Biochemist: The target is the lysozyme inhibitor LprI-like N-terminal domain-containing protein from Asticcacaulis, and the binder is a nanobody. Residues are numbered sequentially along each chain.
Target sequence: MLRYLTLAIIVFSASEAAAQSPDCVNAMTQADMNICADRDYARADAELNRIYKQVRETLKPDAKATQLLITAQRQWIGFRDATCGLEAYPNTGGSMYGMVLTTCKTGLTDARTKDLTGILER
Starting nanobody: QVQLQESGGGLVQAGGSLRLSCKASGITSRILFTTWYRQAPGKERELVALIFSNGRRMTVDSVKGRFTISRDNVQNTVYLEMNNLKPEDTAVYYCNARLRLSIDTYWGQGTQVTVSS

Predicted starting complex, target first:
Amino acid sequence: MLRYLTLAIIVFSASEAAAQSPDCVNAMTQADMNICADRDYARADAELNRIYKQVRETLKPDAKATQLLITAQRQWIGFRDATCGLEAYPNTGGSMYGMVLTTCKTGLTDARTKDLTGILER
Amino acid sequence: QVQLQESGGGLVQAGGSLRLSCKASGITSRILFTTWYRQAPGKERELVALIFSNGRRMTVDSVKGRFTISRDNVQNTVYLEMNNLKPEDTAVYYCNARLRLSIDTYWGQGTQVTVSS
């Protein structure tokens, strides 16, 4: 008859046990520093995207200004990636590469957010 | 040219404290991060701590809670505060600076730290 008692639902009860958040002020390991650098970048990227969206809405009635903004942002992404690639280059293949690259991107992203915020505050 | 000078090493009893300094001269606004390394006799040089120009810092697990890295941008100096020193901390301590937007790095000459039991 019904065999629901043999239900081998392989529910991995994920023990969401205790993924330790590192102390990002005093990170203890290279892995912790990488996690903290990634977290900083995610914050910076999310804030930039939020501000960029607001600028897009402010400019929306003006198709030319909107296109100039889109073009500027695409070129800025290329600038960010190339600049930070150069900064991280001496660490290529090493344990510091990702952190140097990501930390560089965070700094440029925060600076870009400030520039775009200035448009909102005219 | 960037030049680095370590100071503050010496002989100290176990449980004691030292403060190492890494003073940079030259164009210091170009430094991306400064790193402290140490090398004990017969051992490979190992990372101890680092600090980025944006203030992000790290210390390795073996010195956590005992060593603190900091920076004074006015004096162009990076410090390593070393507390509760142990004989296994005995080494020559080197600072190294990596320049921004460059492949260049610079080393100091090293400062001896000796911890007696």
Structures and outcomes here are all computed; none has been measured in a laboratory. The first candidate makes three swaps, T59S+R98F+R100I. T59 is in CDR2, the other two in CDR3. How does it do?

Structural biologist: It ranks lower than the starting design, which stays the baseline. In the baseline, the R98 side chain hydrogen-bonds to the target's E87 backbone and to N91 and rests against P90, while R100 forms a salt bridge with E87. T59 makes only light contact with target A27 and M28. The variant's interface isn't placed with confidence, so its new contacts can't be read. A likely cost is charge: neither phenylalanine nor isoleucine can answer the acid at E87.

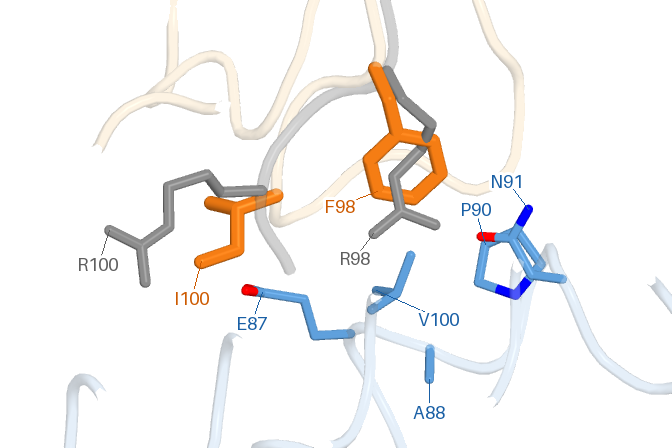
R98F and R100I near target residues E87, A88, P90, N91 and V100, with the old side chains in gray, the new ones in orange and the target's residues in blue. These views use one predicted model apiece and draw its polar contacts as dashes; the text goes by what most predictions agree on, which may be fewer bonds.

Biochemist: Next is a CDR2 pair, N54F+R56Y. What do those positions do, and what happens?

Structural biologist: This candidate also scores below the baseline. R56 has a busy role: its side chain hydrogen-bonds to the backbone of target C24, lies against M33 and C36, and forms a salt bridge with D40. N54 only grazes T103. With both replaced by aromatic residues, the model gives no reliable placement, so the contacts don't tell us which swap hurts, or why.

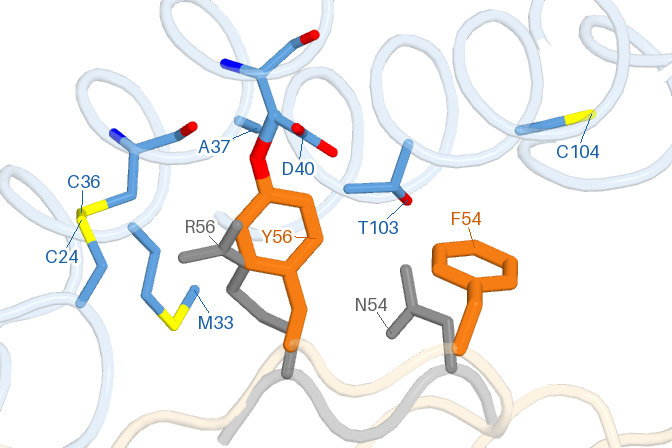
R56Y and N54F near target residues C24, M33, C36, A37, D40, T103 and C104.

Biochemist: Now L32F in CDR1 with L50M in CDR2. Both stay nonpolar. Does the pair matter?

Structural biologist: It ranks higher, so F32 and M50 enter the baseline. L32 touched only E87 on the target; F32 covers E87, T103 and C104. M50 keeps the contact with M96 but gives up the one with M33. The broad, flat phenyl ring probably helps by covering more surface, though the two swaps came together and can't be credited separately.

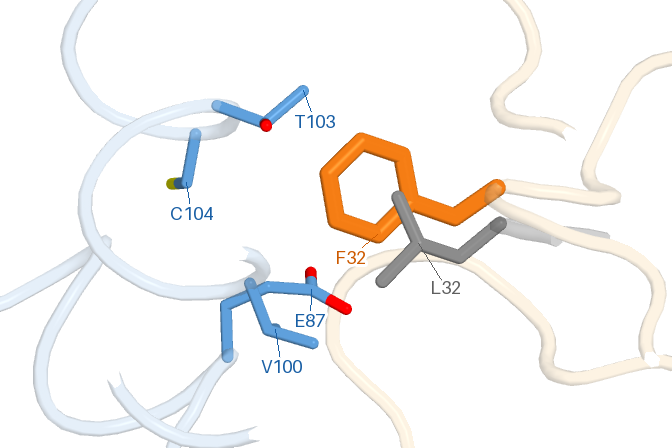
L32F near target residues E87, V100, T103 and C104.

Biochemist: Suppose that new F32 becomes lysine, and CDR3 gets one too: F32K+L101K.

Structural biologist: That scores far below the baseline. F32 had its contacts with E87, T103 and C104, and L101 hydrogen-bonds to E87 through its own backbone. Neither lysine is confidently placed. E87 might seem to invite positive charge, but lysine is a poor stand-in for a nonpolar side chain, which may be why the pair fails in the model.

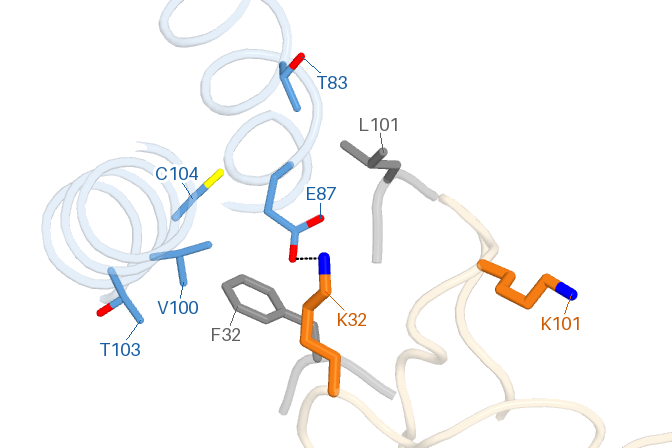
F32K and L101K near target residues T83, E87, V100, T103 and C104.

Biochemist: The next candidate combines R57Y and T59F in CDR2 with R98H in CDR3. Where does it land?

Structural biologist: Level with the baseline, which is kept. Y57 touches target V25, A27, M28 and M33 as lightly as R57 did. F59 keeps the backbone-to-backbone hydrogen bond with M28 and adds contact with A27. H98 still hydrogen-bonds to the E87 backbone and meets P90, but loses the salt bridge with E87 and the hydrogen bond to N91. Elsewhere, R100 and I103 gain contacts with E87 and Y89, while F32 loses E87. Gains and losses may roughly cancel.

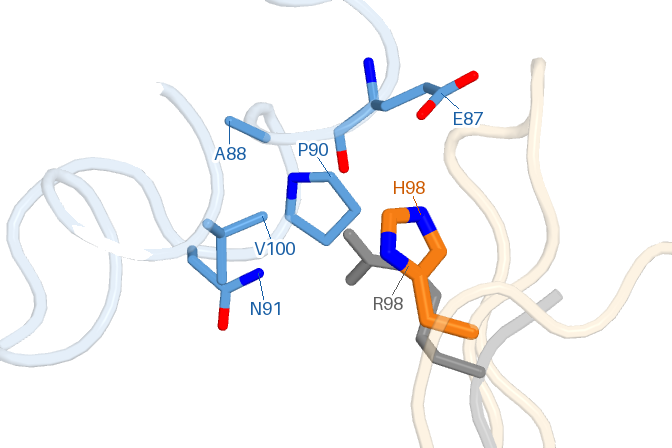
R98H near target residues E87, A88, P90, N91 and V100.

Biochemist: Staying in CDR3, what about R98K+I103L? One keeps the charge and the other keeps the greasy character.

Structural biologist: This one ranks higher, and K98 and L103 join the baseline. K98 retains the hydrogen bond to the E87 backbone and the salt bridge with E87, while giving up P90 and N91. L103 sits against P90, just as I103 did. The contact list is no richer than before, so it doesn't explain the gain; it shows only that the link to E87 survives.

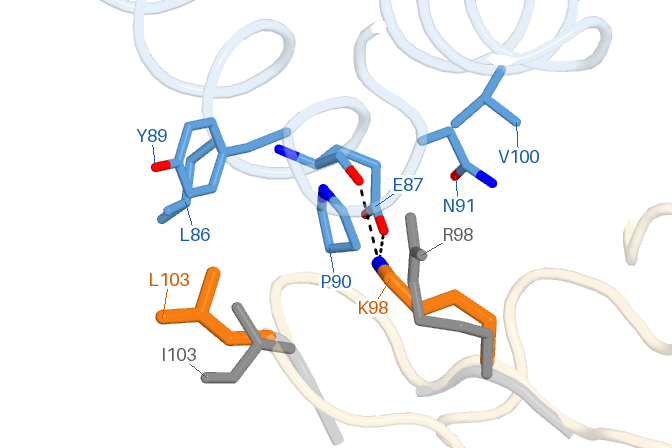
R98K and I103L near target residues L86, E87, Y89, P90, N91 and V100.

Biochemist: Then F52W in CDR2, with L99P and L103F in CDR3. Is a bigger aromatic useful at 52?

Structural biologist: The candidate ranks far lower. F52 touches M33, M99, V100 and T103 on the target, and W52 keeps all but M33. P99 brushes E87 as L99 did. F103 leaves P90 for L86 and Y89. Nearby, R56 loses its hydrogen bond to the C24 backbone, and M58 loses T29 and Q30. Extra bulk may disturb the fit, but three swaps share the blame.

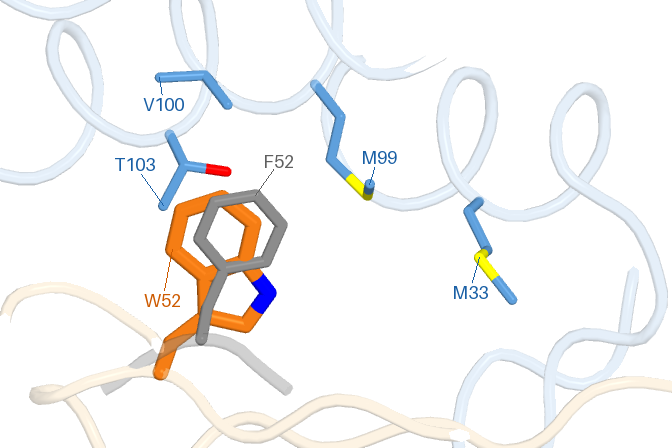
F52W near target residues M33, M99, V100 and T103.

Biochemist: What if position 52 goes smaller instead, in F32H+F52L+R56K?

Structural biologist: Again the score falls far below the baseline. The three original residues cover much of the site: F32 on E87, T103 and C104; F52 on M33, M99, V100 and T103; R56 on C24, M33 and D40. None of the replacements is confidently placed. K56 at least keeps the positive charge, so the loss of two phenyl rings looks the likelier problem, though nothing isolates it.

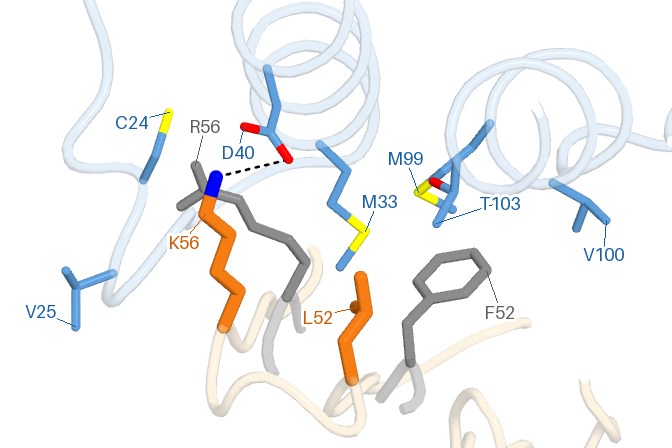
R56K and F52L near target residues C24, V25, M33, D40, M99, V100 and T103.

Biochemist: F32L+M50L would put the starting residues back at both positions. Does the current baseline still need F32 and M50?

Structural biologist: Apparently so: the reversal ranks far lower. F32 spans E87, T103 and C104, and M50 meets M96; with two leucines the pose is no longer dependable. Leucine is nonpolar too, so greasiness alone doesn't seem to be enough. The aromatic ring may matter, but since both positions change again, the pair is still not separated.

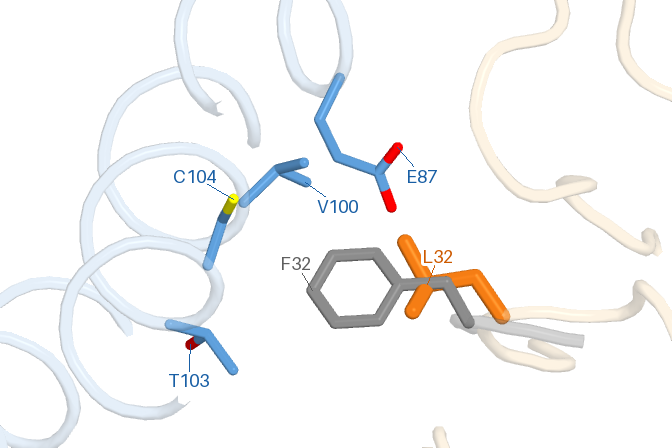
F32L near target residues E87, V100, T103 and C104.

Biochemist: R56 has the salt bridge with D40. The next candidate removes it with R56L, and adds S102E and T105S in CDR3.

Structural biologist: It scores above the baseline, so L56, E102 and S105 carry forward. The salt bridge with D40 and the hydrogen bond to the C24 backbone disappear, and L56 settles against M33 and A37. E102 touches P90 as slightly as S102 did, and position 105 has no steady target contact either way. A nonpolar side chain plausibly suits M33 and A37, but the three swaps were not tested apart.

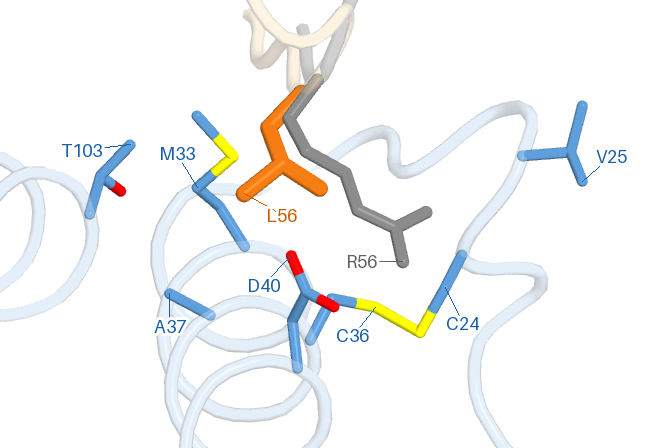
R56L near target residues C24, V25, M33, C36, A37, D40 and T103.

Biochemist: Now T59N in CDR2 with R100E in CDR3?

Structural biologist: That ranks lower. T59 shares a backbone-to-backbone hydrogen bond with M28; N59 loses it and makes only light contact with A27, M28 and T29. R100 sits lightly by E87, and so does E100, which sets two negative charges near each other and may cost something. L101 also loses its contact with T83.

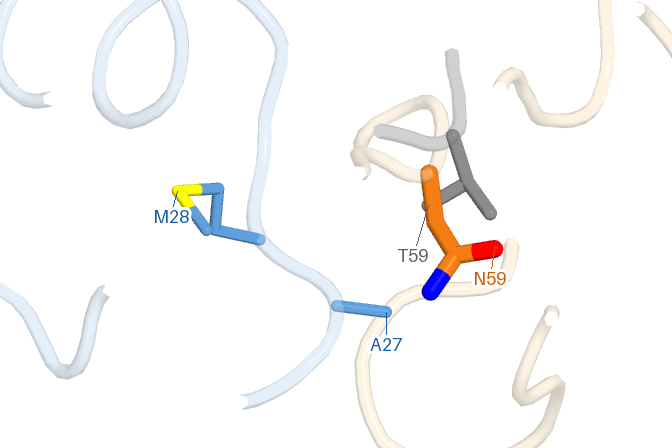
T59N near target residues A27 and M28.

Biochemist: And F52H+L99G, which trades the ring at 52 for a more polar one and strips the side chain at 99?

Structural biologist: Far below the baseline. F52 lies on M33, M99, V100 and T103, while L99 only skims E87. The variant has no trustworthy placement at either position. Histidine is more polar than phenylalanine, which probably suits this mostly nonpolar patch less well, though glycine at 99 may contribute.

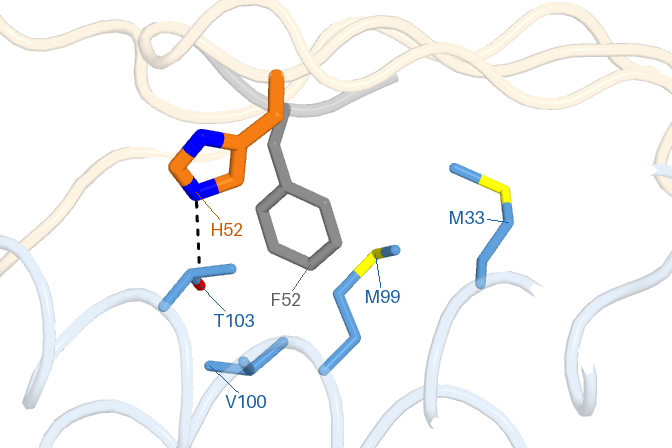
F52H near target residues M33, M99, V100 and T103.

Biochemist: Next, F32S+F33Y in CDR1 with L99S in CDR3. What does F33 do?

Structural biologist: F33 rests against V100, beside F32's contacts with E87, T103 and C104. The candidate ranks far lower, and none of the three new side chains is reliably positioned. Serine is small and polar, a weak replacement for a phenyl ring or a leucine, so that is a reasonable suspicion. The share due to F33Y is unknown.

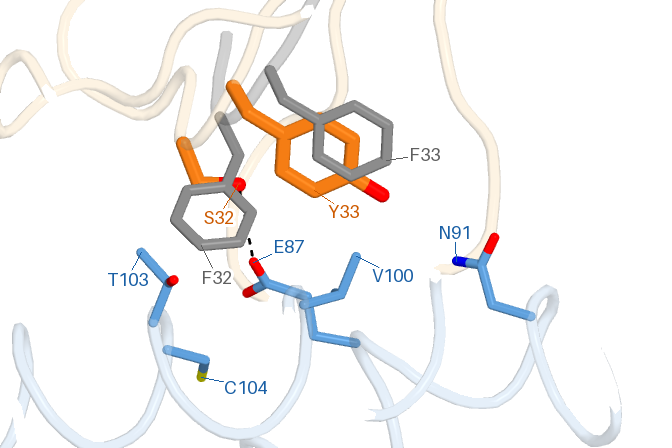
F32S and F33Y near target residues E87, N91, V100, T103 and C104.

Biochemist: F32S returns with different partners, L56M and R100L. Is the picture clearer?

Structural biologist: Yes, and the score is still far below the baseline. S32 gains a hydrogen bond to E87 but loses T103 and C104. M56 keeps M33 and A37 and adds C36, while L100 touches E87 only lightly, like R100. The clearest loss is at 32, where serine is too small to cover what phenylalanine did.

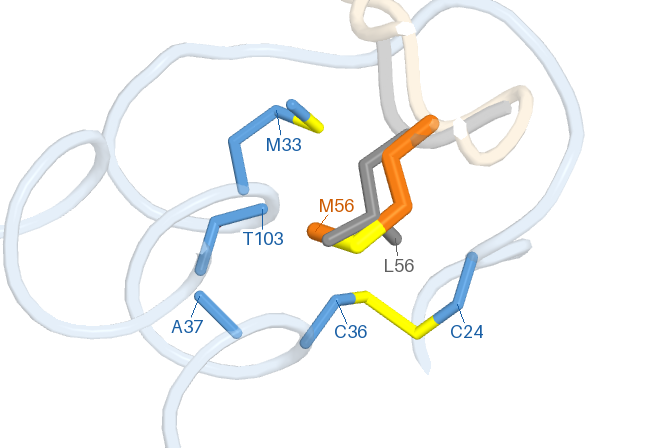
L56M near target residues C24, M33, C36, A37 and T103.

Biochemist: In N54K+L56V, one CDR2 swap adds charge and the other trims a side chain. Which effect shows?

Structural biologist: Both show in the contacts, and the candidate ranks far lower. K54 forms a new salt bridge with D110. V56, shorter than leucine, loses A37 and only grazes M33. Contacts also vanish between T59 and M28, K64 and T29, and L101 and T83. The added salt bridge evidently doesn't make up for the rest in the prediction.

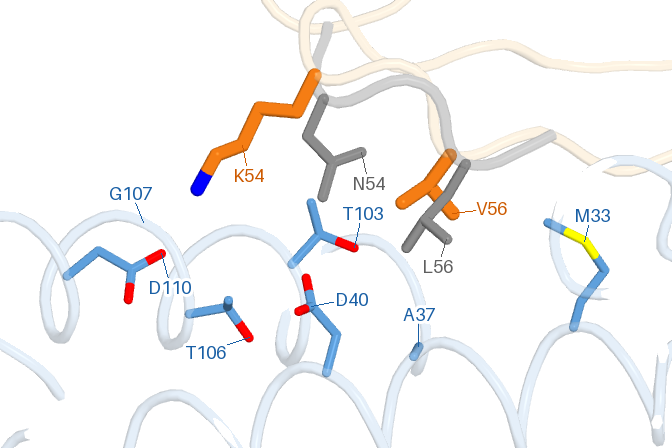
L56V and N54K near target residues M33, A37, D40, T103, T106, G107 and D110.

Biochemist: F32Y+R100K looks conservative: the ring stays at 32 and the charge stays at 100.

Structural biologist: Even so, it scores far below the baseline. Y32 keeps E87, T103 and C104, and adds hydrogen bonds to the backbones of V100 and C104. K100 stays lightly near E87. Nothing in these contacts explains the drop.

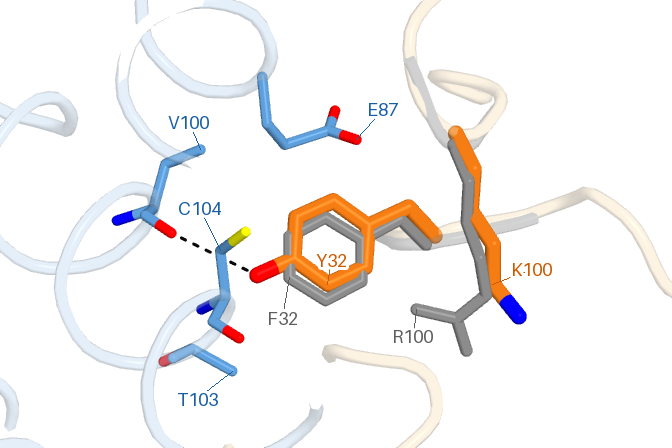
F32Y and R100K near target residues E87, V100, T103 and C104.

Biochemist: Tryptophan at 52 again, this time as F52W+T59F?

Structural biologist: It ranks far lower too. W52 keeps all four of F52's contacts, but F59 swaps the backbone hydrogen bond with M28 for side-chain contact. L47 loses M96, K64 loses T29, and L56 trades M33 for C36 and M99; F32 gains V100. Tryptophan's larger size may force these shifts, though T59F could share in them.

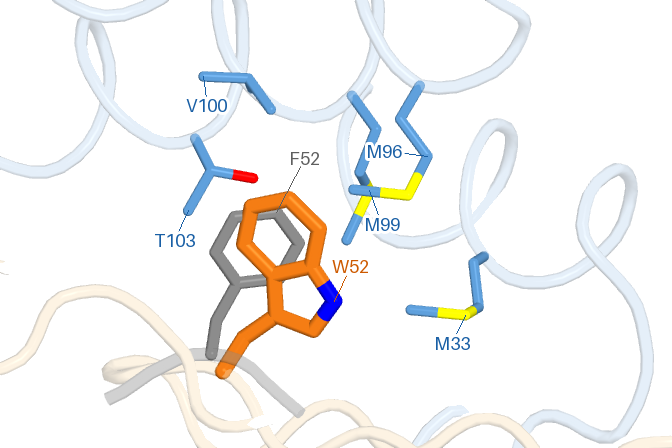
F52W near target residues M33, M96, M99, V100 and T103.

Biochemist: So which design is best overall?

Structural biologist: The baseline carrying L32F, L50M, R56L, R98K, S102E, I103L and T105S. It ranks far above the start, with moderate confidence in its modelled interface.
Final nanobody: QVQLQESGGGLVQAGGSLRLSCKASGITSRIFFTTWYRQAPGKERELVAMIFSNGLRMTVDSVKGRFTISRDNVQNTVYLEMNNLKPEDTAVYYCNAKLRLELDSYWGQGTQVTVSS

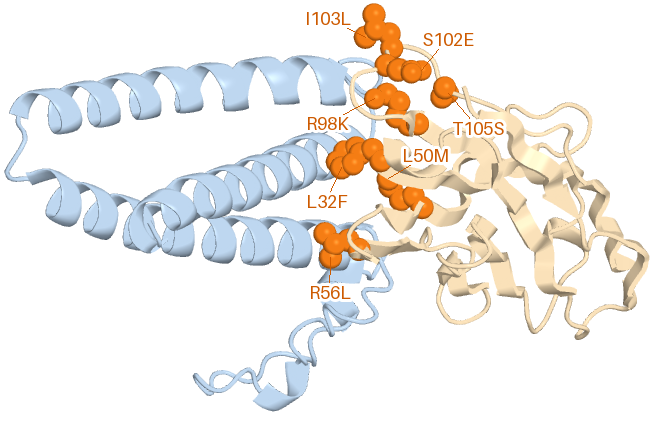
The whole final complex, target in pale blue and binder in pale orange, with side chains that differ from the start as orange spheres.

Biochemist: What does this target want from a binder?

Structural biologist: The predictions favor a mostly nonpolar core with a charged anchor at its edge. Phenylalanine is favored at 32, over E87, T103 and C104, and at 52, over M33, M99, V100 and T103. Every candidate that replaces either one ranks far lower, though always with other swaps. F33 adds contact with V100, and M50 meets M96.

At 56, leucine suits M33 and A37. Arginine also served there earlier, so a salt bridge with D40 is workable but not essential; valine appears too short. At 98, a positive side chain that can pair with E87 is favored: lysine is in the best design, and histidine came out level in its candidate. L101 contributes its backbone hydrogen bond to E87 and side-chain contact with T83 and L86, and L103 covers P90. T59's backbone bond with M28 seems worth keeping.

What to avoid, then: small or polar side chains at 32 and 52, tryptophan at 52, and negative charge at 100. Most of these verdicts come from combined swaps, so single-swap tests would sharpen them. A longer contact list is also no guarantee, as F32Y+R100K shows.